# Fitting an antibody to a helical face of hemerythrin

The antibody Fv in this study covered a helical surface of hemerythrin subunit 2, from an annelid. On that surface, exposed leucine, valine and isoleucine side chains lay among glutamines, aspartates and basic residues. Every structure and every effect on binding described here was computed, not measured.

Target sequence: MGFPIPDPYVWDPSFRIFYSIIDDEHKTLFNGIFHLGHDDSADNLAELRRCTGKHFLNEQVLMQDSQYAGYAEHVRAHDGFIHQLDNWHGDVKWAKNWLVNHIKTIDFKYKGKI

Starting antibody: VH: DVQLQESGPSLVKPSQTLSLTCSVTGDSITSSLYSWIRKFPGNRLEYMGYVSFSGKTVYNPSLKSRISITRDTSKNQYYLDLNSVTTEDTATYYCANDILQYWGQGTLVTVSA VL: DIVLTQSPATLSVTPGNSVSLSCRASQSVLTNLHWYQQKSHESPRLLIKYASFRESGIPSRFRGRGRGTRFRLSINSVETEDFGMYFCQQVYRRPYTFGGGTKLEIK

Backbone model:
């Protein structure tokens, strides 16, 4: 299943999860990927890694706090993205697709449940 | 960069409450998870608990009846209260944030008569 | 509780040699394992997050790997500044737990 990739690559209300902290963090991930696509520098990669780590921690804490049944599956998806960032080879198109599909498929599953 | 600093007494008597403050600069305390960790003599670390960005608190079950973590968002501070201390609570106490990326300098608290 | 067992408890090394520190979890934590260094009289310092993400400012001689229940921290060509305690921590299930530590000391 594929979802349209925004162009320009910017968060829009179709991605809203209605958890303000998470929606704000999603915006930082969109920005991080956008900037990395524009300038594949060590600094931009480091910023995306920082935003990713913070977002995954906060999202996983929410899932743990609510005893969300999909926690393990969700964390496995996070592990996949972490692995790609750790072995970054400039796959900006992949990162754009991953974030869009992750939000609209996996994150949407926890709406109202965490 | 985020900076954290512990403050509070260095000596507490048994049966009293150990109270510490963590002052945070460079980040809003409501945008991150904030933790208390302690290191016992002998280099054993214990995760005591956290206050999340939403204000929810979670405590290590080993401390549940004695521990309280609170925060004051207007001062950008969060606090540890540990009730009914014994000499076994002698440790260096640290505040830290998120995935423990930033740590305070630590404060040694000795519990003795 | 998820128990993290670090081995060896003490590791003696001559500067310039490489070492590997082990952390074993009693149940899977996926990649939700972090590594810290603590030198004498200092606060713990985050080295590696999520098993393999080297924290900003950490020298490339530090590398983490693993997932599930078995994790390693490698230090290539140990420098004198690397001596101290190393701890792993899991954040997959509460309560979050630390390993017992590995002391890295000069041989």
């Amino acid at each position: 299943m594929g979802f349209p990739i925004p162009d320009p690559y910017v968060w829009d209300p179709s991605f809203r999860i209605f958890y303000s902290i998470i929606d704000d963090e999603h915006k930082t991930l969109f920005n991080g990927i956008f900037h990395l696509g524009h300038d594949d520098s060590a600094d931009n990669l480091a910023e995306l890694r920082r935003c990713t780590g913070k977002h995954f921690l906060n999202e996983q804490v929410l899932m743990q706090d609510s005893q969300y049944a999909g926690y393990a599956e969700h964390v496995r998806a996070h592990d996949g993205f972490i692995h790609q960032l750790d072995n970054w080879h400039g796959d900006v198109k992949w990162a754009k697709n991953w974030l869009v599909n992750h939000i609209k498929t996996i994150d949407f599953k926890y709406k109202g449940k965490i | 960069d985020v900076q954290l600093q512990e403050s509070g007494p260095s000596l507490v008597k048994p049966s009293q409450t150990l109270s510490l403050t963590c002052s945070v600069t460079g980040d809003s305390i409501t945008s991150s998870l904030y933790s208390w960790i302690r290191k016992f003599p002998g280099n054993r670390l214990e995760y005591m608990g956290y206050v999340s960005f939403s204000g929810k608190t979670v405590y290590n079950p080993s401390l549940k009846s004695r521990i309280s973590i609170t925060r004051d968002t207007s001062k950008n501070q969060y606090y540890l209260d540990l009730n009914s201390v014994t000499t076994e609570d002698t440790a260096t106490y640290y505040c830290a944030n998120d995935i423990l990326q930033y740590w305070g300098q630590g404060t040694l608290v000795t519990v003795s008569a | 509780d998820i128990v993290l067992t670090q081995s060896p408890a003490t590791l003696s090394v001559t500067p310039g040699n490489s070492v590997s520190l082990s952390c074993r979890a009693s149940q899977s934590v996926l990649t939700n394992l972090h590594w810290y260094q603590q030198k004498s009289h200092e606060s713990p310092r985050l080295l590696i997050k999520y098993a393999s993400f080297r924290e900003s400012g950490i020298p490339s001689r530090f590398r983490g790997r693993g997932r599930g229940t078995r994790f390693r921290l490698s230090i290539n060509s140990v420098e004198t500044e690397d001596f101290g305690m190393y701890f792993c921590q899991q954040v997959y299930r509460r309560p979050y737990t630390f390993g017992g530590g590995t002391k890295l000391e000069i041989k």

Numbering runs sequentially along each chain and follows no antibody scheme. Antibody residues are labelled heavy or light, and unlabelled residues belong to the target. Each mutant was compared with the parent sequence, meaning the best design up to that point.

## 1. Light L30M + light F53L

This pair was predicted to diminish binding sharply. In CDR-L1, light Met30 kept the contacts with Val75 and Arg76 and added Ala72, but neighbouring light Thr31 lost its backbone hydrogen bond to Asp79. In CDR-L2, light Phe53 had lain against Arg49, Ile82, Leu85 and Asp86, whereas the smaller leucine missed Leu85. Either loss may have mattered, and the mutant was discarded.

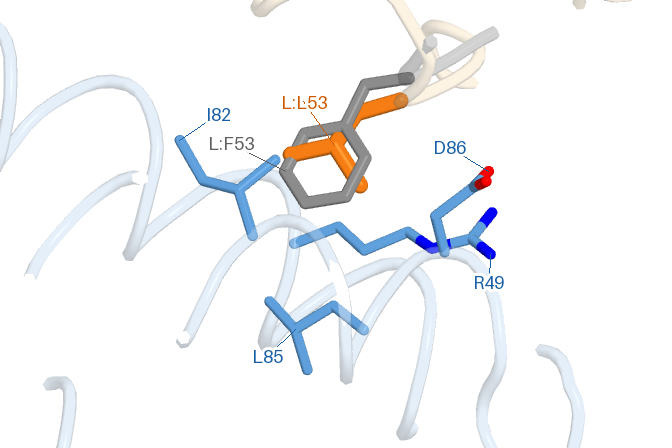
Light F53L beside Arg49, Ile82, Leu85 and Asp86, with the old side chain gray, the new one orange and target residues blue. Dashes in these pictures mark polar contacts in a single prediction; the text goes by what most predictions agree on, which may be fewer bonds.

## 2. Heavy L33Y + light F53Y

Predicted binding fell steeply, and no reliable complex emerged. Heavy Leu33 in CDR-H1 had rested on Val61, where a tyrosine may have been too bulky. The other edit brought a hydroxyl to the partly nonpolar patch around Ile82 and Leu85. Neither was kept.

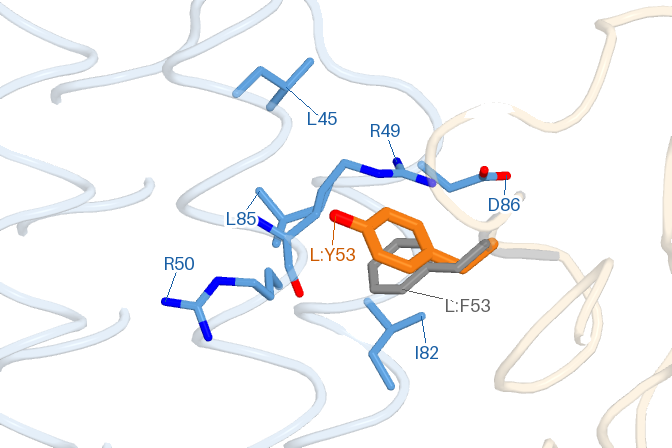
Light F53Y overlaid on the parent's pose near Arg49, Ile82, Leu85 and Asp86.

## 3. Heavy S32Q + light F53Y

These edits were also predicted to diminish binding greatly and were dropped. With no dependable pose, one could only infer that the longer glutamine disturbed the hydrogen bond from heavy Ser32 to Lys54. Light Tyr53 was again under suspicion, although it was never tested alone.

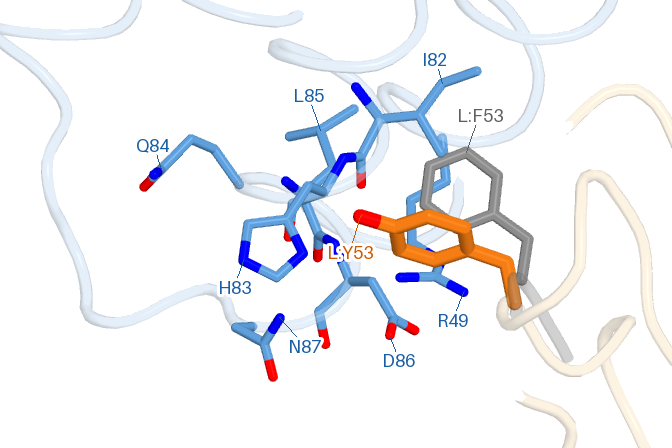
Light F53Y superimposed on the parent's pose, with Arg49 and the stretch from Ile82 to Asn87.

## 4. Light F53N + light R94N

A large predicted loss of binding ruled out the two asparagines. Light Arg94 in CDR-L3 had formed a salt bridge with Asp65 and a hydrogen bond to the Gln64 backbone. Asparagine has neither that charge nor that reach, and it offers little of the nonpolar surface of light Phe53. The mutant's own contacts remained uncertain.

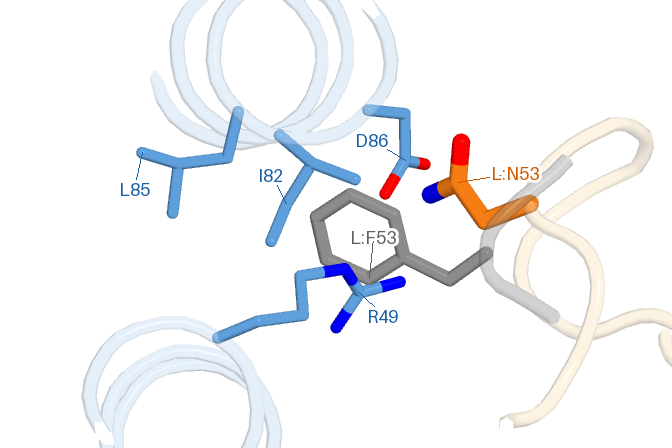
Light F53N with Arg49, Ile82, Leu85 and Asp86.

## 5. Heavy S31W + light T31N

This mutant was predicted to diminish binding severely and was set aside without a trustworthy pose. Heavy Ser31 had bonded to Lys54 through its backbone, and light Thr31 had gripped Asp79 through both backbone and side chain. The bulky indole or the longer amide may have upset these close polar contacts.

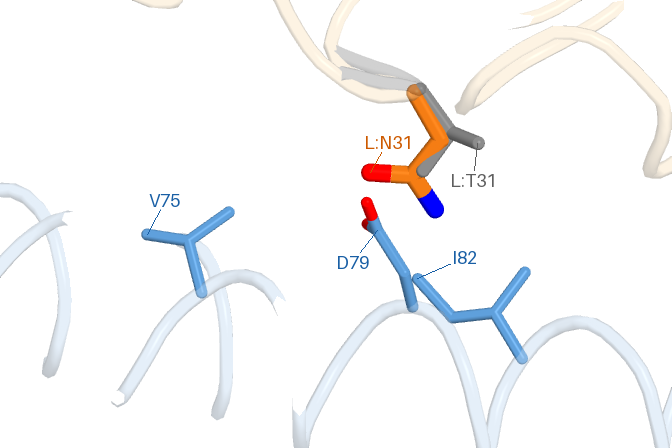
Light T31N placed on the parent's pose beside Val75, Asp79 and Ile82.

## 6. Heavy S31R + light T31S

Together these edits were predicted to boost binding strongly. Heavy Arg31 traded the backbone bond to Lys54 for a salt bridge with Asp24, an acid that a long, positive side chain could reach. Light Ser31 kept both hydrogen bonds to Asp79 and, lacking threonine's methyl group, settled against Ile82. Both changes were plausible contributors, and both entered the parent sequence.

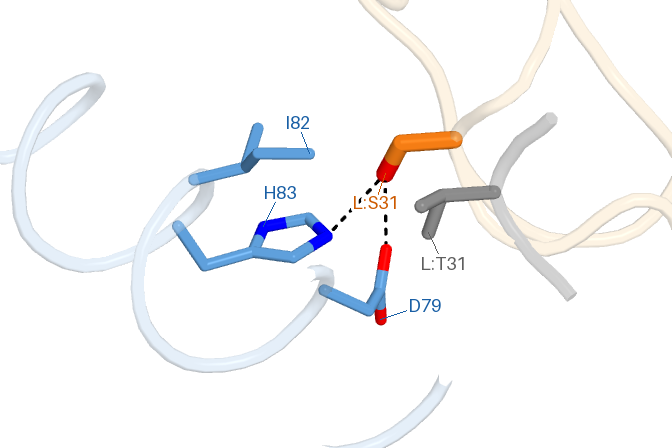
Light T31S next to Asp79, Ile82 and His83.

## 7. Heavy L33F + heavy K56E

The prediction was for much diminished binding with no settled pose, so the parent sequence stood. Heavy Lys56 in CDR-H2 had lain against Asp65 and bonded to its backbone, and a glutamate there would probably be repelled. Heavy Phe33, like the earlier tyrosine, may have crowded Val61.

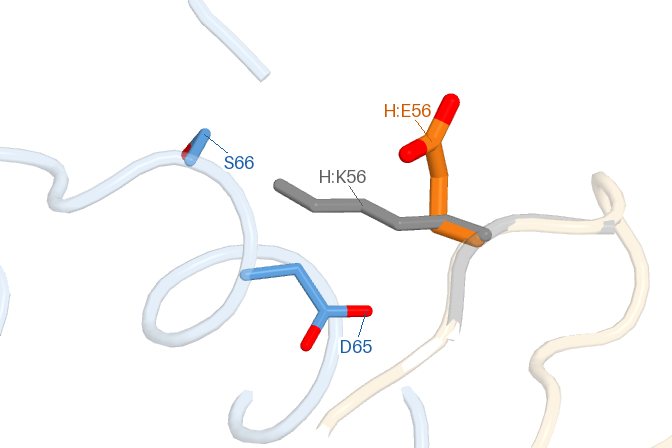
Heavy K56E overlaid on the parent's pose near Asp65 and Ser66.

## 8. Heavy S52T + light Y50K

Binding was predicted to drop heavily, and the mutant, which could not be placed reliably, was rejected. Heavy Ser52 had only grazed Asp65. Light Tyr50, in contrast, had covered Gly53, Phe56, Leu57 and Ile82 while bonding to Gln60 and the Leu57 backbone. Putting a charge into this largely nonpolar site seemed the likelier cause.

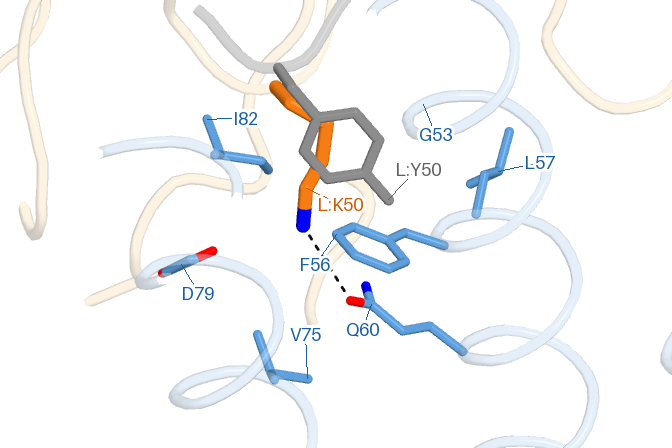
Light Y50K among Gly53, Phe56, Leu57, Gln60 and Ile82.

## 9. Light E55M + light Y96E

This combination was predicted to diminish binding markedly and was not retained. No credible pose was found. Light Glu55 had made no lasting target contact, but light Tyr96 in CDR-L3 had hydrogen-bonded to Gln64. Its replacement by glutamate may have buried an unpaired charge near Val61.

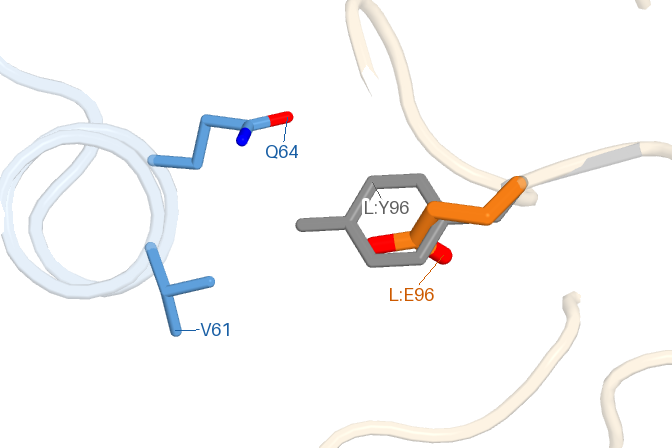
Light Y96E laid over the parent's pose beside Val61 and Gln64.

## 10. Heavy F53L + light Y96F

Predicted binding was essentially unchanged. Heavy Phe53 in CDR-H2 had touched Ile21, Asn58 and Leu62, of which leucine kept only Ile21. Light Phe96 lost the hydrogen bond to Gln64, while heavy Ser52 gained one to Asp65, perhaps in compensation. The nonpolar replacements were tolerated but not adopted.

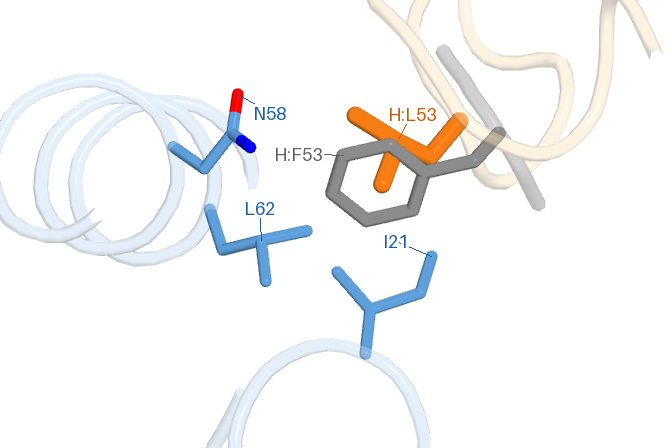
Heavy F53L with Ile21, Asn58 and Leu62.

## 11. Heavy R31W + heavy F53N

These edits were predicted to diminish binding drastically, leaving the pose unresolved, and were abandoned. Tryptophan could not form the salt bridge from heavy Arg31 to Asp24. Asparagine, unlike the leucine just tried, was probably too polar to replace heavy Phe53 against Ile21 and Leu62.

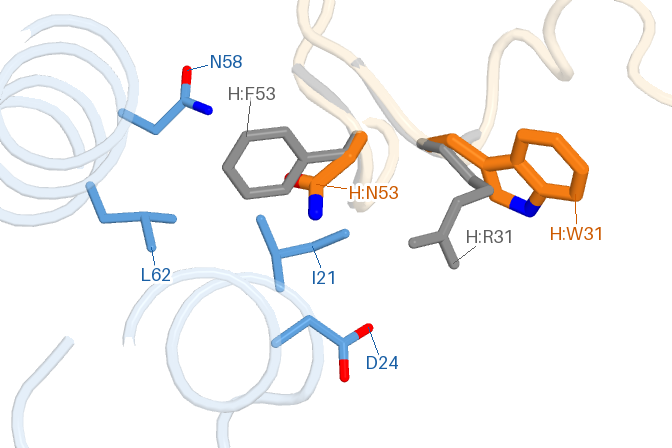
Heavy F53N and heavy R31W on the parent's pose, with Ile21, Asp24, Asn58 and Leu62.

## 12. Heavy D98S + light L30Q

A deep fall in predicted binding eliminated this mutant, which had no dependable pose. Serine removed the charge with which heavy Asp98 in CDR-H3 had paired with Lys54. Glutamine put a polar amide where light Leu30 had leaned on Val75, Arg76 and Asp79. The two effects could not be separated.

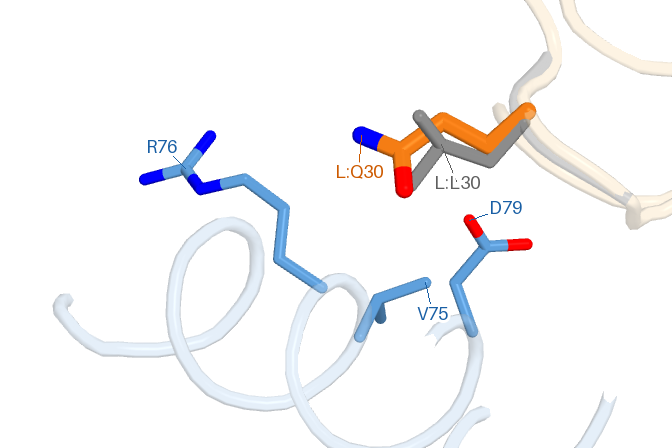
Light L30Q superimposed on the parent's pose near Val75, Arg76 and Asp79.

## 13. Light S31T + light R94K

The pair was predicted to diminish binding, though less drastically, and was dropped. The restored light Thr31 held both bonds to Asp79 but lost contact with Ile82. Light Lys94 preserved the Asp65 salt bridge but not the bond to the Gln64 backbone, which suggested that arginine supplied more than charge. Light Tyr50 and light Val91 also stopped packing against Leu57.

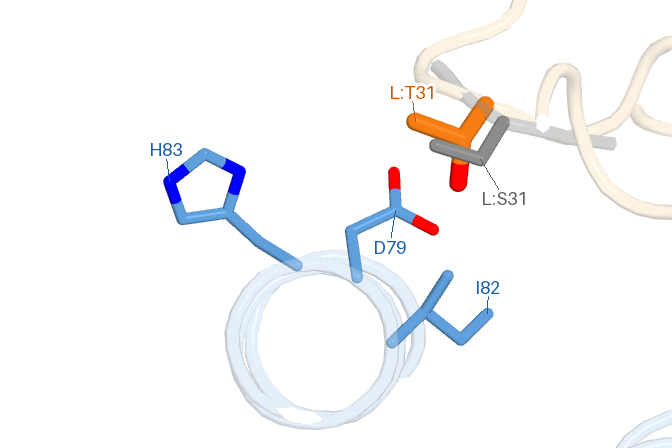
Light S31T beside Asp79, Ile82 and His83.

## 14. Heavy S52N + light V91T

These two edits were predicted to boost binding. Heavy Asn52 reached far enough to turn a glancing contact with Asp65 into a hydrogen bond. In CDR-L3, light Thr91, similar in shape to valine, stayed against Leu57 and gained a backbone hydrogen bond to Gln64. The benefit may have come from adding polar contacts without sacrificing packing. Both edits joined the parent sequence.

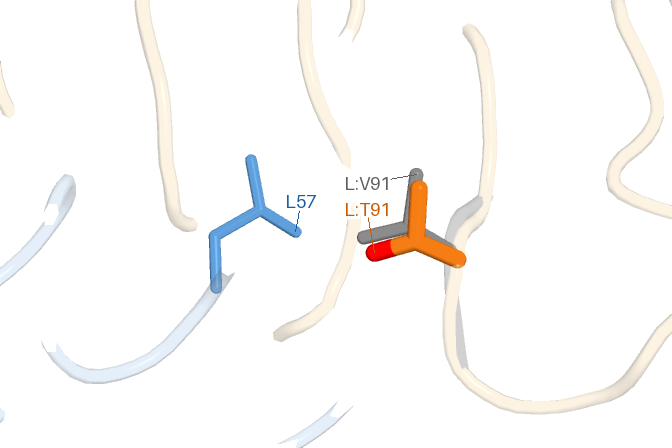
Light V91T against Leu57.

## 15. Heavy F53L + light Y96F

Repeated in the new parent sequence, this pair again left predicted binding about level and was not kept. Heavy Leu53 touched Asn58 and Leu62, where phenylalanine had touched Ile21 and Leu62. Light Phe96 exchanged its Gln64 contacts for packing on Val61. The tyrosine hydroxyl therefore appeared dispensable.

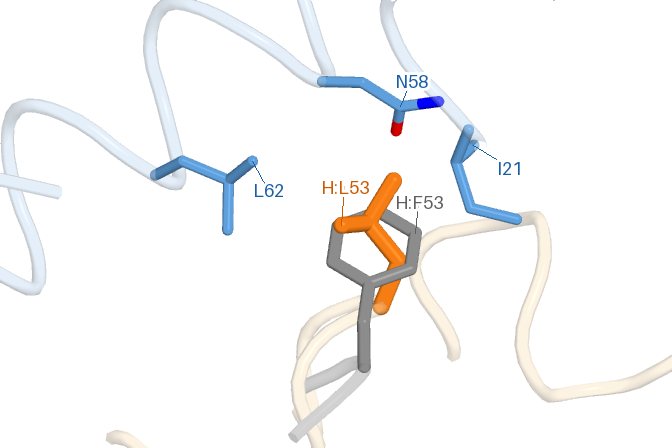
Heavy F53L near Ile21, Asn58 and Leu62.

## 16. Light S31N + light T91S

Diminished binding was predicted, and the parent sequence was retained. Light Asn31 still bonded to Asp79 but lost the backbone bond and the Ile82 contact. Light Ser91 kept its backbone bond to Gln64 but no longer touched Leu57, presumably for want of a methyl group. Each edit had given up some nonpolar packing.

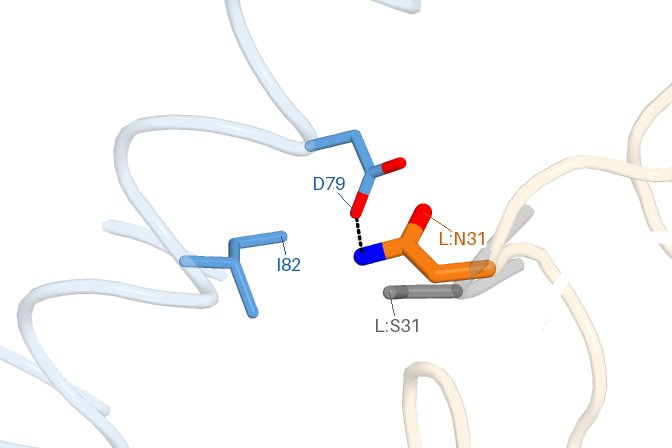
Light S31N with Asp79 and Ile82.

## 17. Heavy S54Q + light F53W

Predicted binding hardly moved, and neither edit was carried forward. Heavy Gln54 merely brushed Leu62 from a position that had made no stable contact. Light Trp53 retained Arg49, Thr52, Ile82 and Leu85, and added Asp86 and a bond to the Ile82 backbone, though some packing was lost elsewhere. Since this larger ring fitted, size alone seemed not to explain the earlier results with tyrosine.

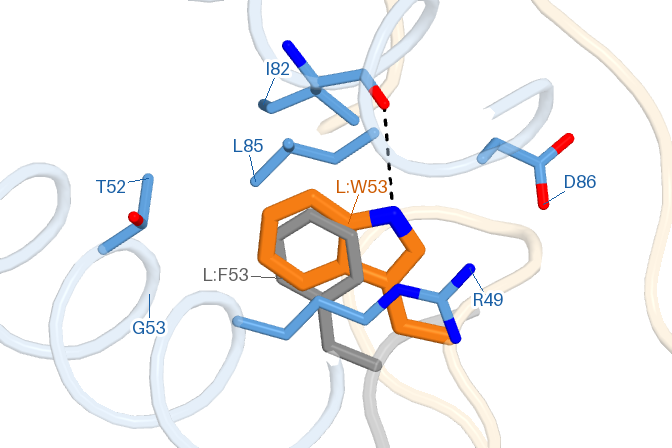
Light F53W among Arg49, Thr52, Gly53, Ile82, Leu85 and Asp86.

## 18. Light L30I + light Y50L

The predicted effect on binding was negligible, so the parent sequence remained. Light Ile30 kept Val75 and Asp79 but lost Arg76. Light Leu50 gave up Phe56 and both of tyrosine's hydrogen bonds, yet still covered Gly53, Leu57 and Ile82. Set beside the lysine mutant, this suggested that nonpolar cover mattered more here than the hydroxyl.

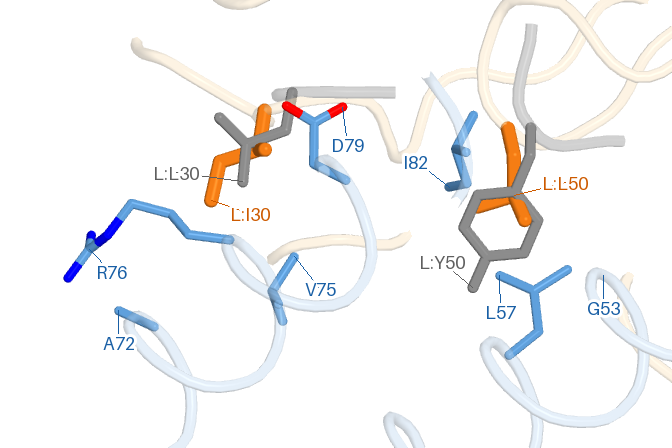
Light Y50L and light L30I with Gly53, Leu57, Val75, Arg76, Asp79 and Ile82.

## The resulting antibody

The best design was mutant 14, carrying heavy S31R + heavy S52N + light T31S + light V91T. It was predicted to bind far better than the starting antibody, with a confidently modelled interface.

Final antibody: VH: DVQLQESGPSLVKPSQTLSLTCSVTGDSITRSLYSWIRKFPGNRLEYMGYVNFSGKTVYNPSLKSRISITRDTSKNQYYLDLNSVTTEDTATYYCANDILQYWGQGTLVTVSA VL: DIVLTQSPATLSVTPGNSVSLSCRASQSVLSNLHWYQQKSHESPRLLIKYASFRESGIPSRFRGRGRGTRFRLSINSVETEDFGMYFCQQTYRRPYTFGGGTKLEIK

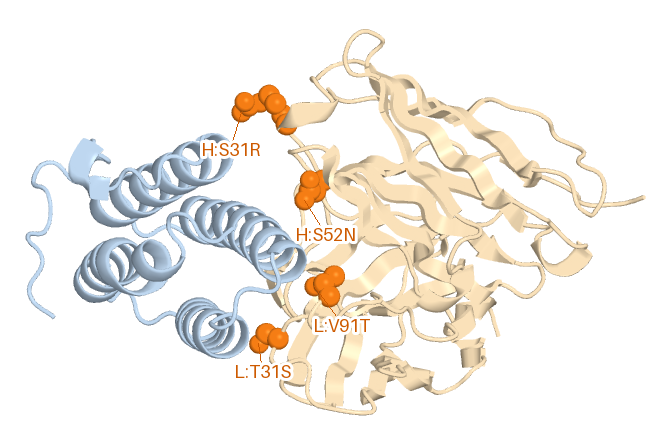
The whole final complex, with the target pale blue, the antibody pale orange and the changed side chains as orange spheres.

## What this target wants from a binder

Because edits came in pairs, preferences at single positions remained inferences. The predictions favored nonpolar cover for the exposed helices: leucine at heavy 33 on Val61, phenylalanine or leucine at heavy 53 near Leu62, leucine or isoleucine at light 30 on Val75, tyrosine or leucine at light 50 over Leu57, and phenylalanine or tryptophan at light 53 on Ile82 and Leu85.

Around this packing, they favored well-sized polar partners. Light Ser31 served Asp79, while heavy Asn52, heavy Lys56 and light Arg94 surrounded Asp65. Light Thr91 linked Leu57 to Gln64, and light 96 accepted either tyrosine or phenylalanine. Heavy Arg31 belonged to the largest predicted gain, although its Asp24 salt bridge was not a steady feature of the final model.

The predictions disfavored mutants with charges or amides at the nonpolar positions, acids near Gln64 and Asp65, aromatic rings at heavy 31 or 33, or tyrosine at light 53. Even conservative swaps accompanied predicted losses when they cost packing on Leu57, Ile82 or Leu85.